Interviewer: The target is a DUF2283 domain-containing protein from an Actinomycetes bacterium: MTITIAGIEFDNVEYYRRGDVLSLWVGEPRKPAYDDASPEGHYLQFGEDGALIAITIVNARSIFEREGKIPITLPTHQVEATDLGAVLAAA

The starting nanobody, numbered sequentially rather than by an antibody scheme, is: QVQLQESGGGLVQAGGSLRLSCAASGRTDSIYSMGWFRKAPGKEREFVAAISWSSGSTYYADSVKGRFAFSRDNAKNTVYLQMNSLKPEDTAVYYCVASEIRFFNIRLDVLYDYWGQGTQVTVSS

The predicted pose of the binder on its target:
């Protein structure tokens, strides 16, 4: 499954029901060069080239059920990911 | 479910060494990372070391890099933390952790589902 956020294609999308964690990453897993947090508290990981390679969303289902969307602010973009509902429902 | 059992803690003089072990049991085929956190009185819980099966990488906190070595056995159900050149600042309860999440920031304690009960390491000066 592929999810596009702010023009980035996340070809890996996994939801971990026990911890309510939605994990999105690009390509094969690799060691990130640095980590950051979005204003919403989402965890961001970047490659050596500065590209965003992973987003980890804690309480993803809780946020979506309460708000109908998951707001995500990236360094150059602020987006709302409404299509993640299908991923959470399938889980 | 996964259960984690730590062993190997104790009292050691500064400059000494200890080897911690953590045995995982239960549904261990769903685990993609294992690691260690520590908690000292008056301090927040701190990442120590972890390995990710997904990235194939081992990660260390800066405070222990070069002194601690993380390893695992061939069965991949037991991990070890070799702690060398111990300092009084290393005194803490050490917790073995494991996560079913395939790719995440392994330094974040909130992303680990399974925690051992902890083993005390005390380093005297």
């Amino acid at each position: 499954m592929t999810i596009t956020i702010a023009g980035i294609e996340f070809d890996n999308v996994e939801y971990y029901r026990r911890g309510d964690v939605l994990s999105l990453w690009v390509g094969e897993p690799r060691k990130p060069a640095y980590d950051d947090a979005s204003p919403e508290g989402h965890y961001l990981q970047f490659g050596e080239d500065g590209a965003l390679i992973a987003i980890t969303i804690v309480n993803a289902r809780s946020i979506f059920e309460r708000e109908g969307k998951i707001p995500i602010t990236l360094p150059t973009h602020q987006v709302e990911a409404t299509d993640l509902g299908a991923v959470l429902a399938a889980a | 479910q996964v259960q984690l059992q730590e062993s190997g803690g104790g009292l050691v003089q500064a400059g000494g060494s200890l080897r911690l072990s953590c045995a995982a049991s239960g549904r261990t085929d769903s685990i993609y990372s294992m690691g260690w956190f520590r908690k000292a009185p008056g301090k927040e819980r701190e990442f120590v070391a972890a390995i990710s099966w997904s990235s194939g990488s081992t990660y260390y906190a800066d405070s222990v890099k070069g002194r601690f070595a993380f390893s695992r056995d061939n069965a991949k159900n037991t991990v070890y933390l070799q702690m060398n050149s111990l300092k009084p600042e290393d005194t803490a309860v050490y917790y073995c952790v494991a996560s079913e999440i395939r790719f995440f920031n392994i330094r974040l304690d909130v992303l680990y589902d399974y925690w051992g009960q902890g083993t005390q390491v005390t380093v005297s000066s």

Designer: Every structure and effect here comes from computational prediction, not measurement.

Interviewer: What's the likely effect of F to E at binder position 104 with D to Y at 113?

Designer: F104 grazes target Q45 and T56, and D113 grazes target R18. Likely a large loss in predicted binding. No reliable pose emerges, so the contacts can't tell us which replacement is responsible.

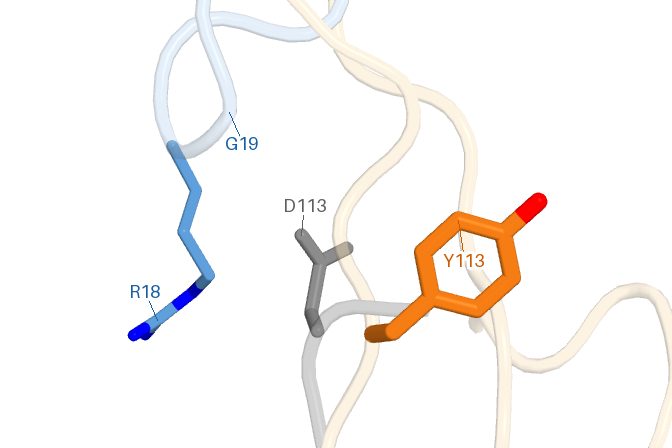
D to Y at 113 on the earlier pose, near target R18 and G19, with the old side chain gray, the new one orange and target residues blue. In every panel, a dashed line is a polar contact in that particular model; some don't hold up in repeat predictions, and the text doesn't count them.

Interviewer: How would L to Q at position 111 change the interaction?

Designer: L111 rests against target V21 and T56. The replacement is predicted to weaken binding, leaving the nanobody's placement uncertain. A polar amide probably suits that small nonpolar patch less well than leucine.

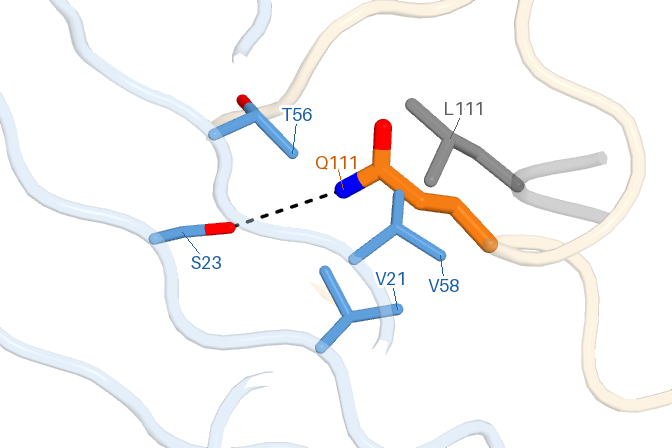
L to Q at 111, with target V21, S23, T56 and V58.

Interviewer: How do you rate F to E at position 103?

Designer: F103 contacts target W25, P29, R30, P32 and A54, with a backbone hydrogen bond to S23. Harmful to predicted binding, most likely. There is no dependable pose, but a charge may be costly on this largely nonpolar surface.

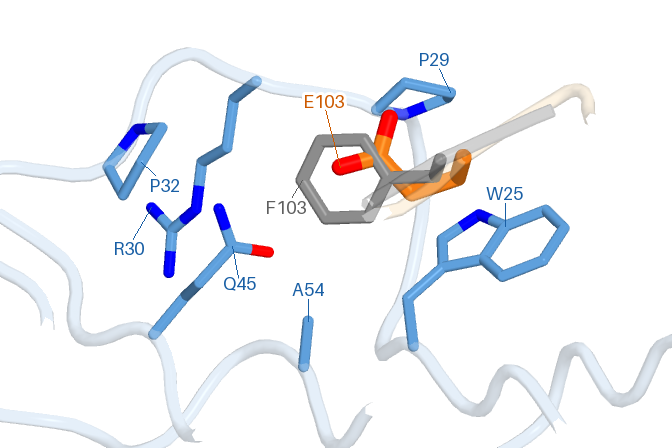
F to E at 103, with target W25, P29, R30, P32 and A54.

Interviewer: Would a mutant with R to W at position 102 and L to V at 111 be predicted to bind better or worse?

Designer: R102 lies against target W25, forms a salt bridge with E14 and has a backbone hydrogen bond to Y16; binder L111 covers target V21 and T56. Predicted to be worse than the starting design, with no clear pose. Losing the charge or shortening the leucine could each contribute.

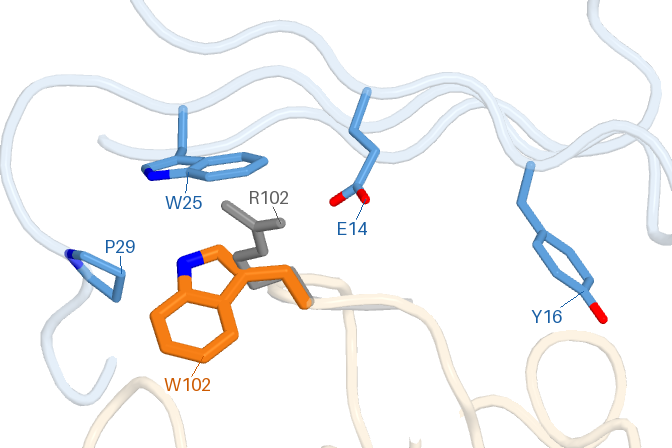
R to W at 102, with target E14, Y16, W25 and P29.

Interviewer: What should I expect from F to Y at position 103 with N to W at 105?

Designer: F103 sits on the target's W25 patch, while N105 only brushes target D35 and Q45. Likely no real change in predicted binding, so the starting design stays. Y103 adds a hydrogen bond to target R30's backbone, and W105 meets target Y43 and hydrogen-bonds to D35. Lost contacts with target P32 and T56 may offset those gains.

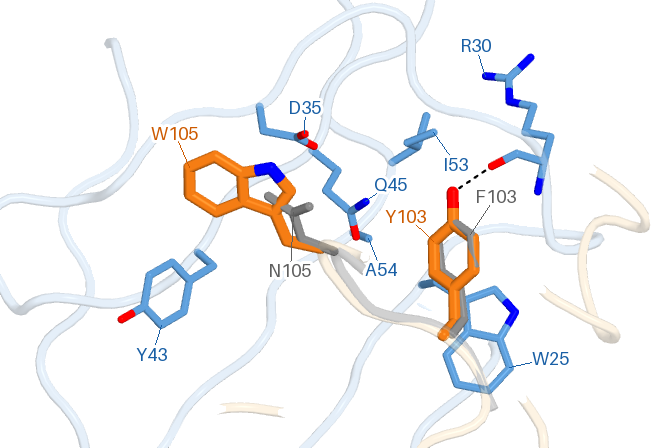
F to Y at 103 and N to W at 105, with target W25, R30, D35 and Y43.

Interviewer: How would V to M at position 110 with D to N at 113 affect things?

Designer: V110 skims target Y43, and D113 skims target R18. Modelled binding hardly changes, and neither replacement is kept. The new residues remain just as peripheral, which may explain it, although binder L111 slips off target T56.

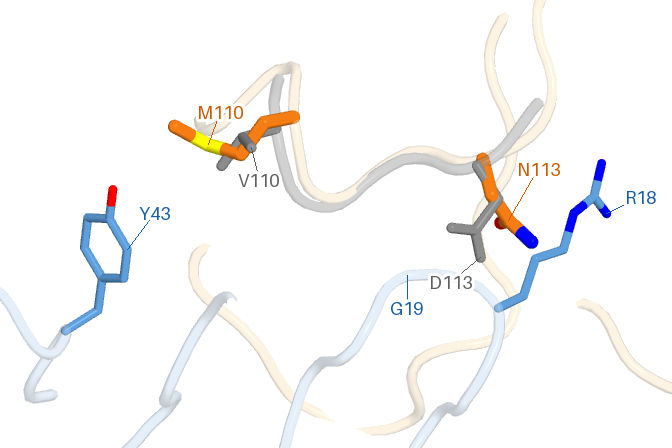
V to M at 110 and D to N at 113, with target R18, G19 and Y43.

Interviewer: Rate I to R at position 101 with F to M at 104.

Designer: I101 contacts target Y16 and V21, while F104 scarcely reaches target Q45 and T56. Beneficial, the prediction says, making this the best design so far. The pose shifts. R101 keeps target Y16, and M104 settles against target W25, P29, R30, I53 and A54, with a backbone hydrogen bond to Q45. That is largely binder F103's former site.

Binder T58 gains a backbone hydrogen bond to target K31, and binder R102 trades target E14 for E28 and P29, while binder S54 and S55 lose their contacts. Flexible methionine may fit the nonpolar patch well, but the two replacements can't be credited separately.

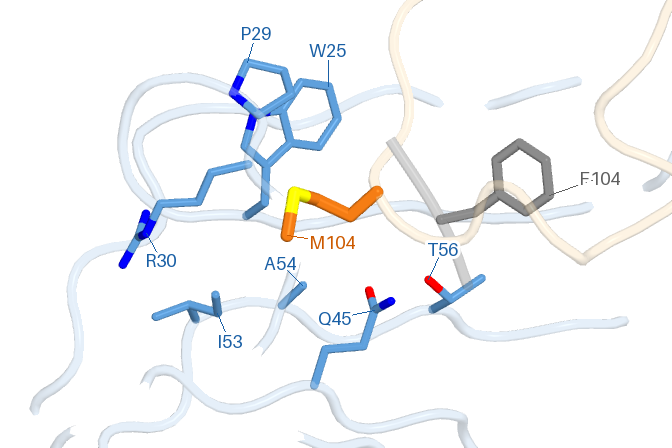
F to M at 104, with target W25, P29, R30, Q45, I53 and A54.

Interviewer: Would R to D at position 101 with R to Y at 107 be expected to do better or worse?

Designer: R101 leans on target Y16, and R107 forms a salt bridge with target D35. Predicted to be far worse than the best design so far. No convincing pose appears. Removing two positive charges and adding a negative one may be unfavorable beside the target's acidic residues.

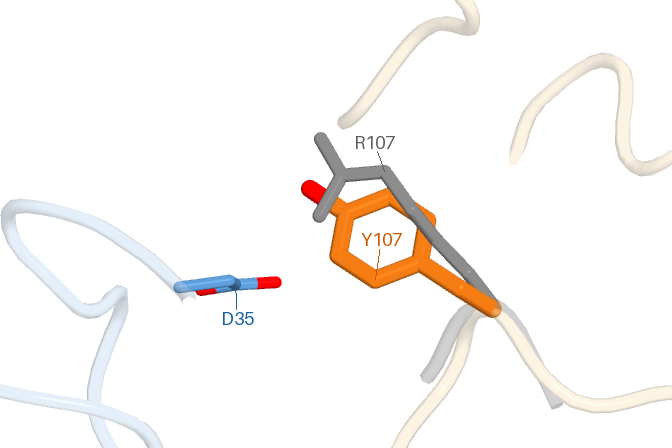
R to Y at 107 on the earlier pose, with target D35.

Interviewer: What's the likely effect of Y to F at position 59 with N to S at 105?

Designer: Y59, in CDR2, contacts target K31, and N105, in CDR3, contacts target T56. Likely a large loss in computed binding. The placement is unreliable, so I can't say whether the missing hydroxyl at 59 or the shorter side chain at 105 matters more.

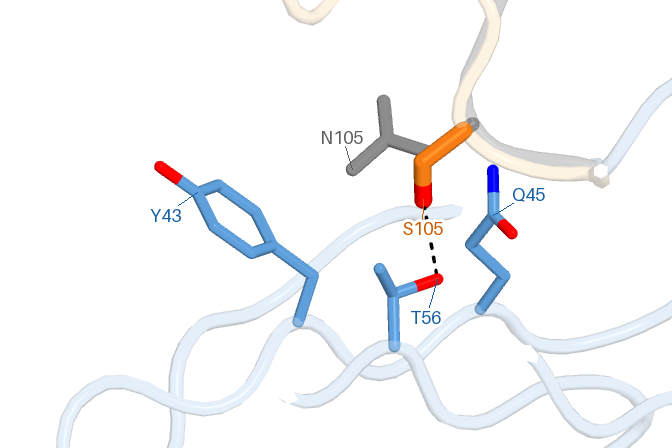
N to S at 105, with target Y43, Q45 and T56.

Interviewer: How would R to Q at position 101 with R to N at 102 change the interaction?

Designer: R101 touches target Y16. R102 has a backbone hydrogen bond to that tyrosine, a salt bridge with target E28, and contacts with W25 and P29. The pair is predicted to weaken binding greatly. Q101 retains target Y16, but N102 holds only W25, and binder M104 loses target R30, Q45 and I53. The arginines may help seat the whole loop.

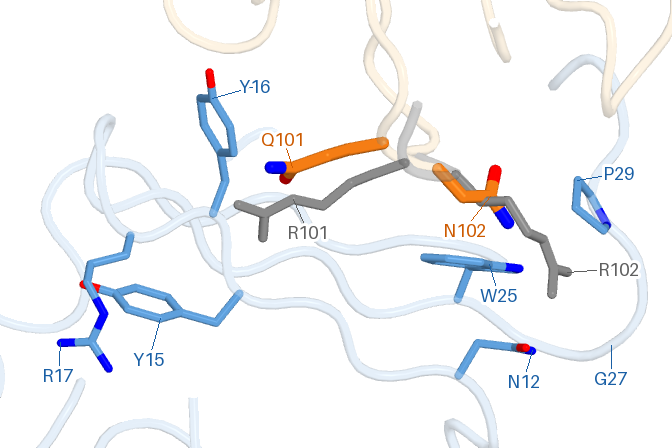
R to Q at 101 and R to N at 102, with target Y16, W25 and P29.

Interviewer: How does F to W at position 103 rate?

Designer: In the current pose, F103 lies against target Y16. Most likely harmful to modelled binding. Yet W103 reaches target E14, Y16 and S23, and the binder's CDR2 gains contacts with target P29, R30 and P32. The contacts don't explain this result.

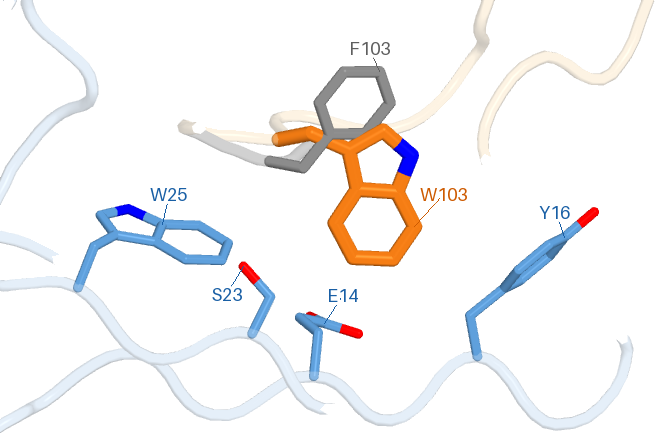
F to W at 103, with target E14, Y16, S23 and W25.

Interviewer: Would a mutant with S to P at position 57 and L to M at 108 be predicted to bind better or worse?

Designer: S57 grazes target K31, and L108 spans target Y43 and V58. Worse, by prediction. P57 stays marginal, M108 keeps only Y43, and binder T58 and N105 lose their links to target K31 and T56, respectively. Proline may constrain the neighboring backbone, or methionine may fit less snugly.

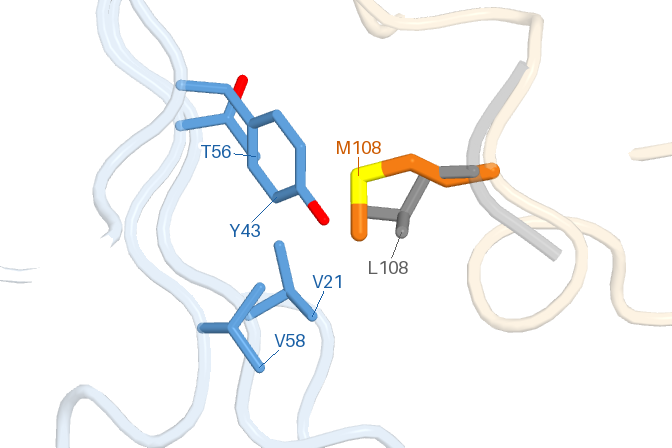
L to M at 108, with target V21, Y43, T56 and V58.

Interviewer: What would L to G at position 108 likely do?

Designer: That leucine still bridges target Y43 and V58. A large loss in binding is expected, with no trustworthy pose. Glycine removes the side chain and loosens the backbone, so leucine probably serves as a hydrophobic anchor.

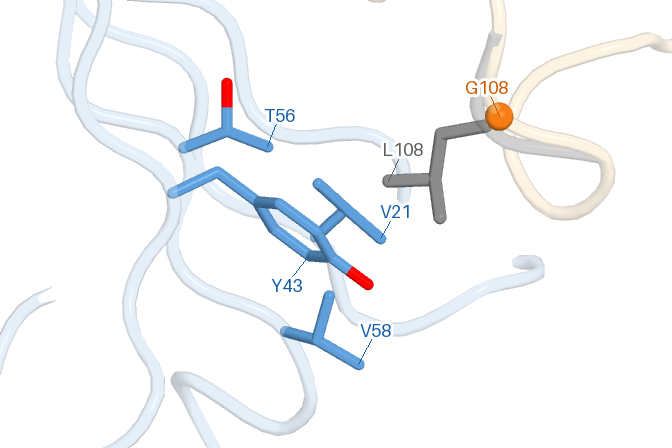
L to G at 108 on the earlier pose, with target V21, Y43, T56 and V58.

Interviewer: How would F to R at position 103 with L to D at 111 alter modelled binding?

Designer: Both original residues touch target Y16, and L111 also covers target V21. Predicted binding weakens sharply, and no settled pose emerges. Charges probably suit these nonpolar contacts poorly, consistent with the earlier glutamate at 103 and glutamine at 111.

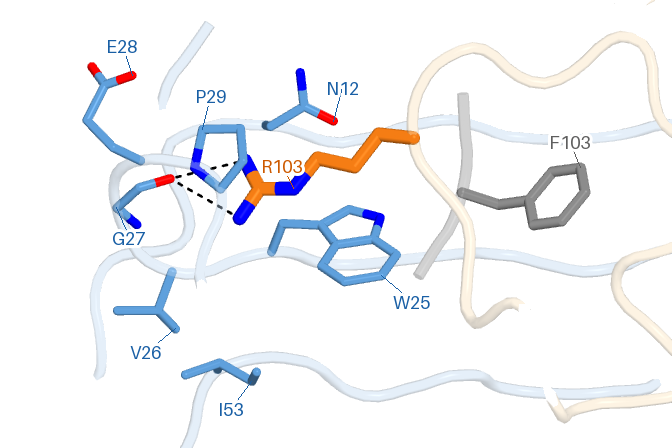
F to R at 103, with target W25, E28, P29 and I53.

Interviewer: Rate S to R at position 52.

Designer: S52, in CDR2, has no consistent target contact. Most likely beneficial to predicted binding, and this becomes the best design so far. R52 reaches target P29, and binder M104 adds packing against target Q45, though binder L111 loses target Y16. Arginine's longer reach may be what helps.

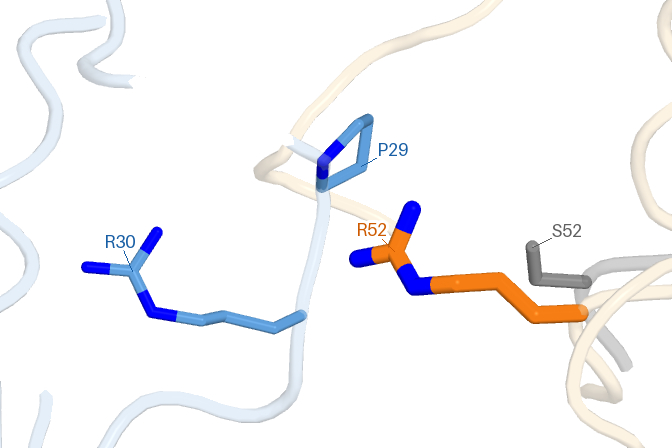
S to R at 52, with target P29 and R30.

Interviewer: Would N to Y at position 105 with L to N at 108 be expected to fare better or worse?

Designer: N105 rests on target T56, and L108 on target Y43 and V58. Far worse in prediction, without a reliable pose. I suspect the lost leucine, given the glycine mutant, but tyrosine's bulk could contribute.

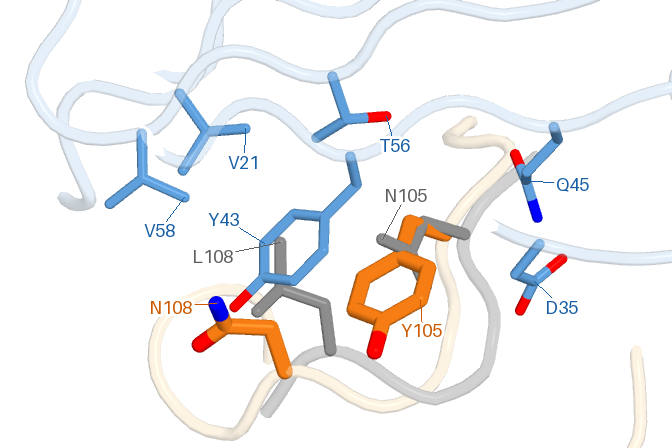
N to Y at 105 and L to N at 108, with target Y43, Q45, T56 and V58.

Interviewer: What's the likely effect of F to S at position 103 with N to M at 105?

Designer: F103 now only brushes target W25 and P29, while N105 contacts target T56. Likely a gain in predicted binding, so both are kept. S103 hydrogen-bonds to target S23, and it and binder R102 form backbone hydrogen bonds to target E14. M105 spreads across target Y43, Q45 and T56, and binder L111 regains target Y16.

Binder R52 and R102 lose target P29, and the salt bridge to target E28 goes. Small serine may let the loop approach the target's strand while methionine covers more surface, though neither effect is isolated.

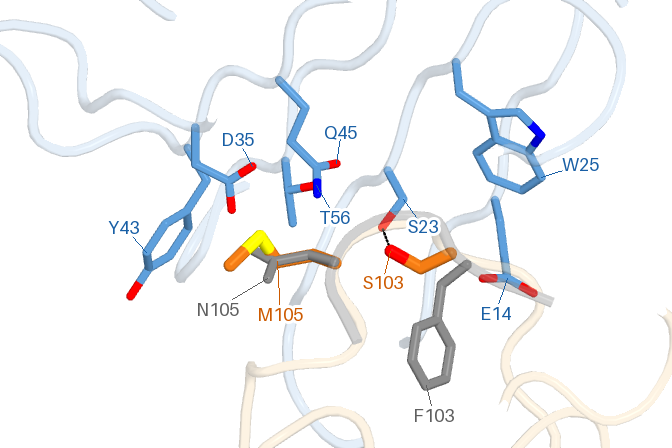
F to S at 103 and N to M at 105, with target E14, S23, Y43, Q45 and T56.

Interviewer: Which design is best overall?

Designer: That mutant, carrying R52, R101, S103, M104 and M105. It is predicted to bind far better than the start, with moderate confidence in its interface: QVQLQESGGGLVQAGGSLRLSCAASGRTDSIYSMGWFRKAPGKEREFVAAIRWSSGSTYYADSVKGRFAFSRDNAKNTVYLQMNSLKPEDTAVYYCVASERRSMMIRLDVLYDYWGQGTQVTVSS

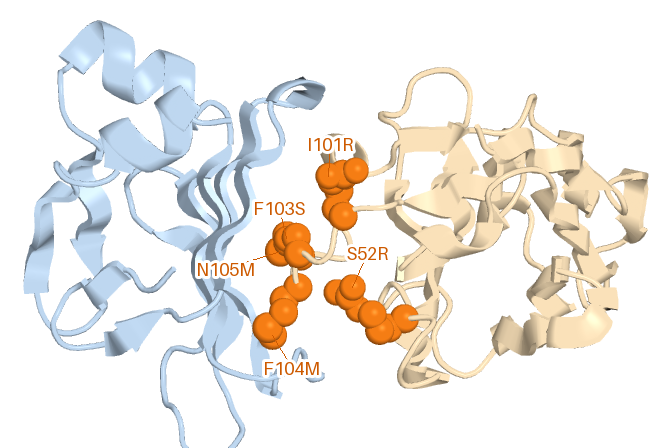
The whole final complex, with the target pale blue, the binder pale orange and side chains that differ from the start as orange spheres.

Interviewer: What does this target want from a binder?

Designer: The predictions favor a CDR3 that lays nonpolar side chains across the target's strands: M104 on target W25, I53 and A54, M105 on target Y43, Q45 and T56, L108 on target Y43, and L111 on target Y16 and V21.

Around these, they favor arginines at 101 and 102 against target Y16 and W25, a small polar residue at 103, and backbone hydrogen bonds to target E14. Binder D113 pairs with target R18, while binder T58 and Y59 hold target K31.

They disfavor shrinking the two leucines or making them polar, and placing a charge or tryptophan at 103. Mutants that remove CDR3 arginines also fare poorly, although that evidence comes only from paired replacements.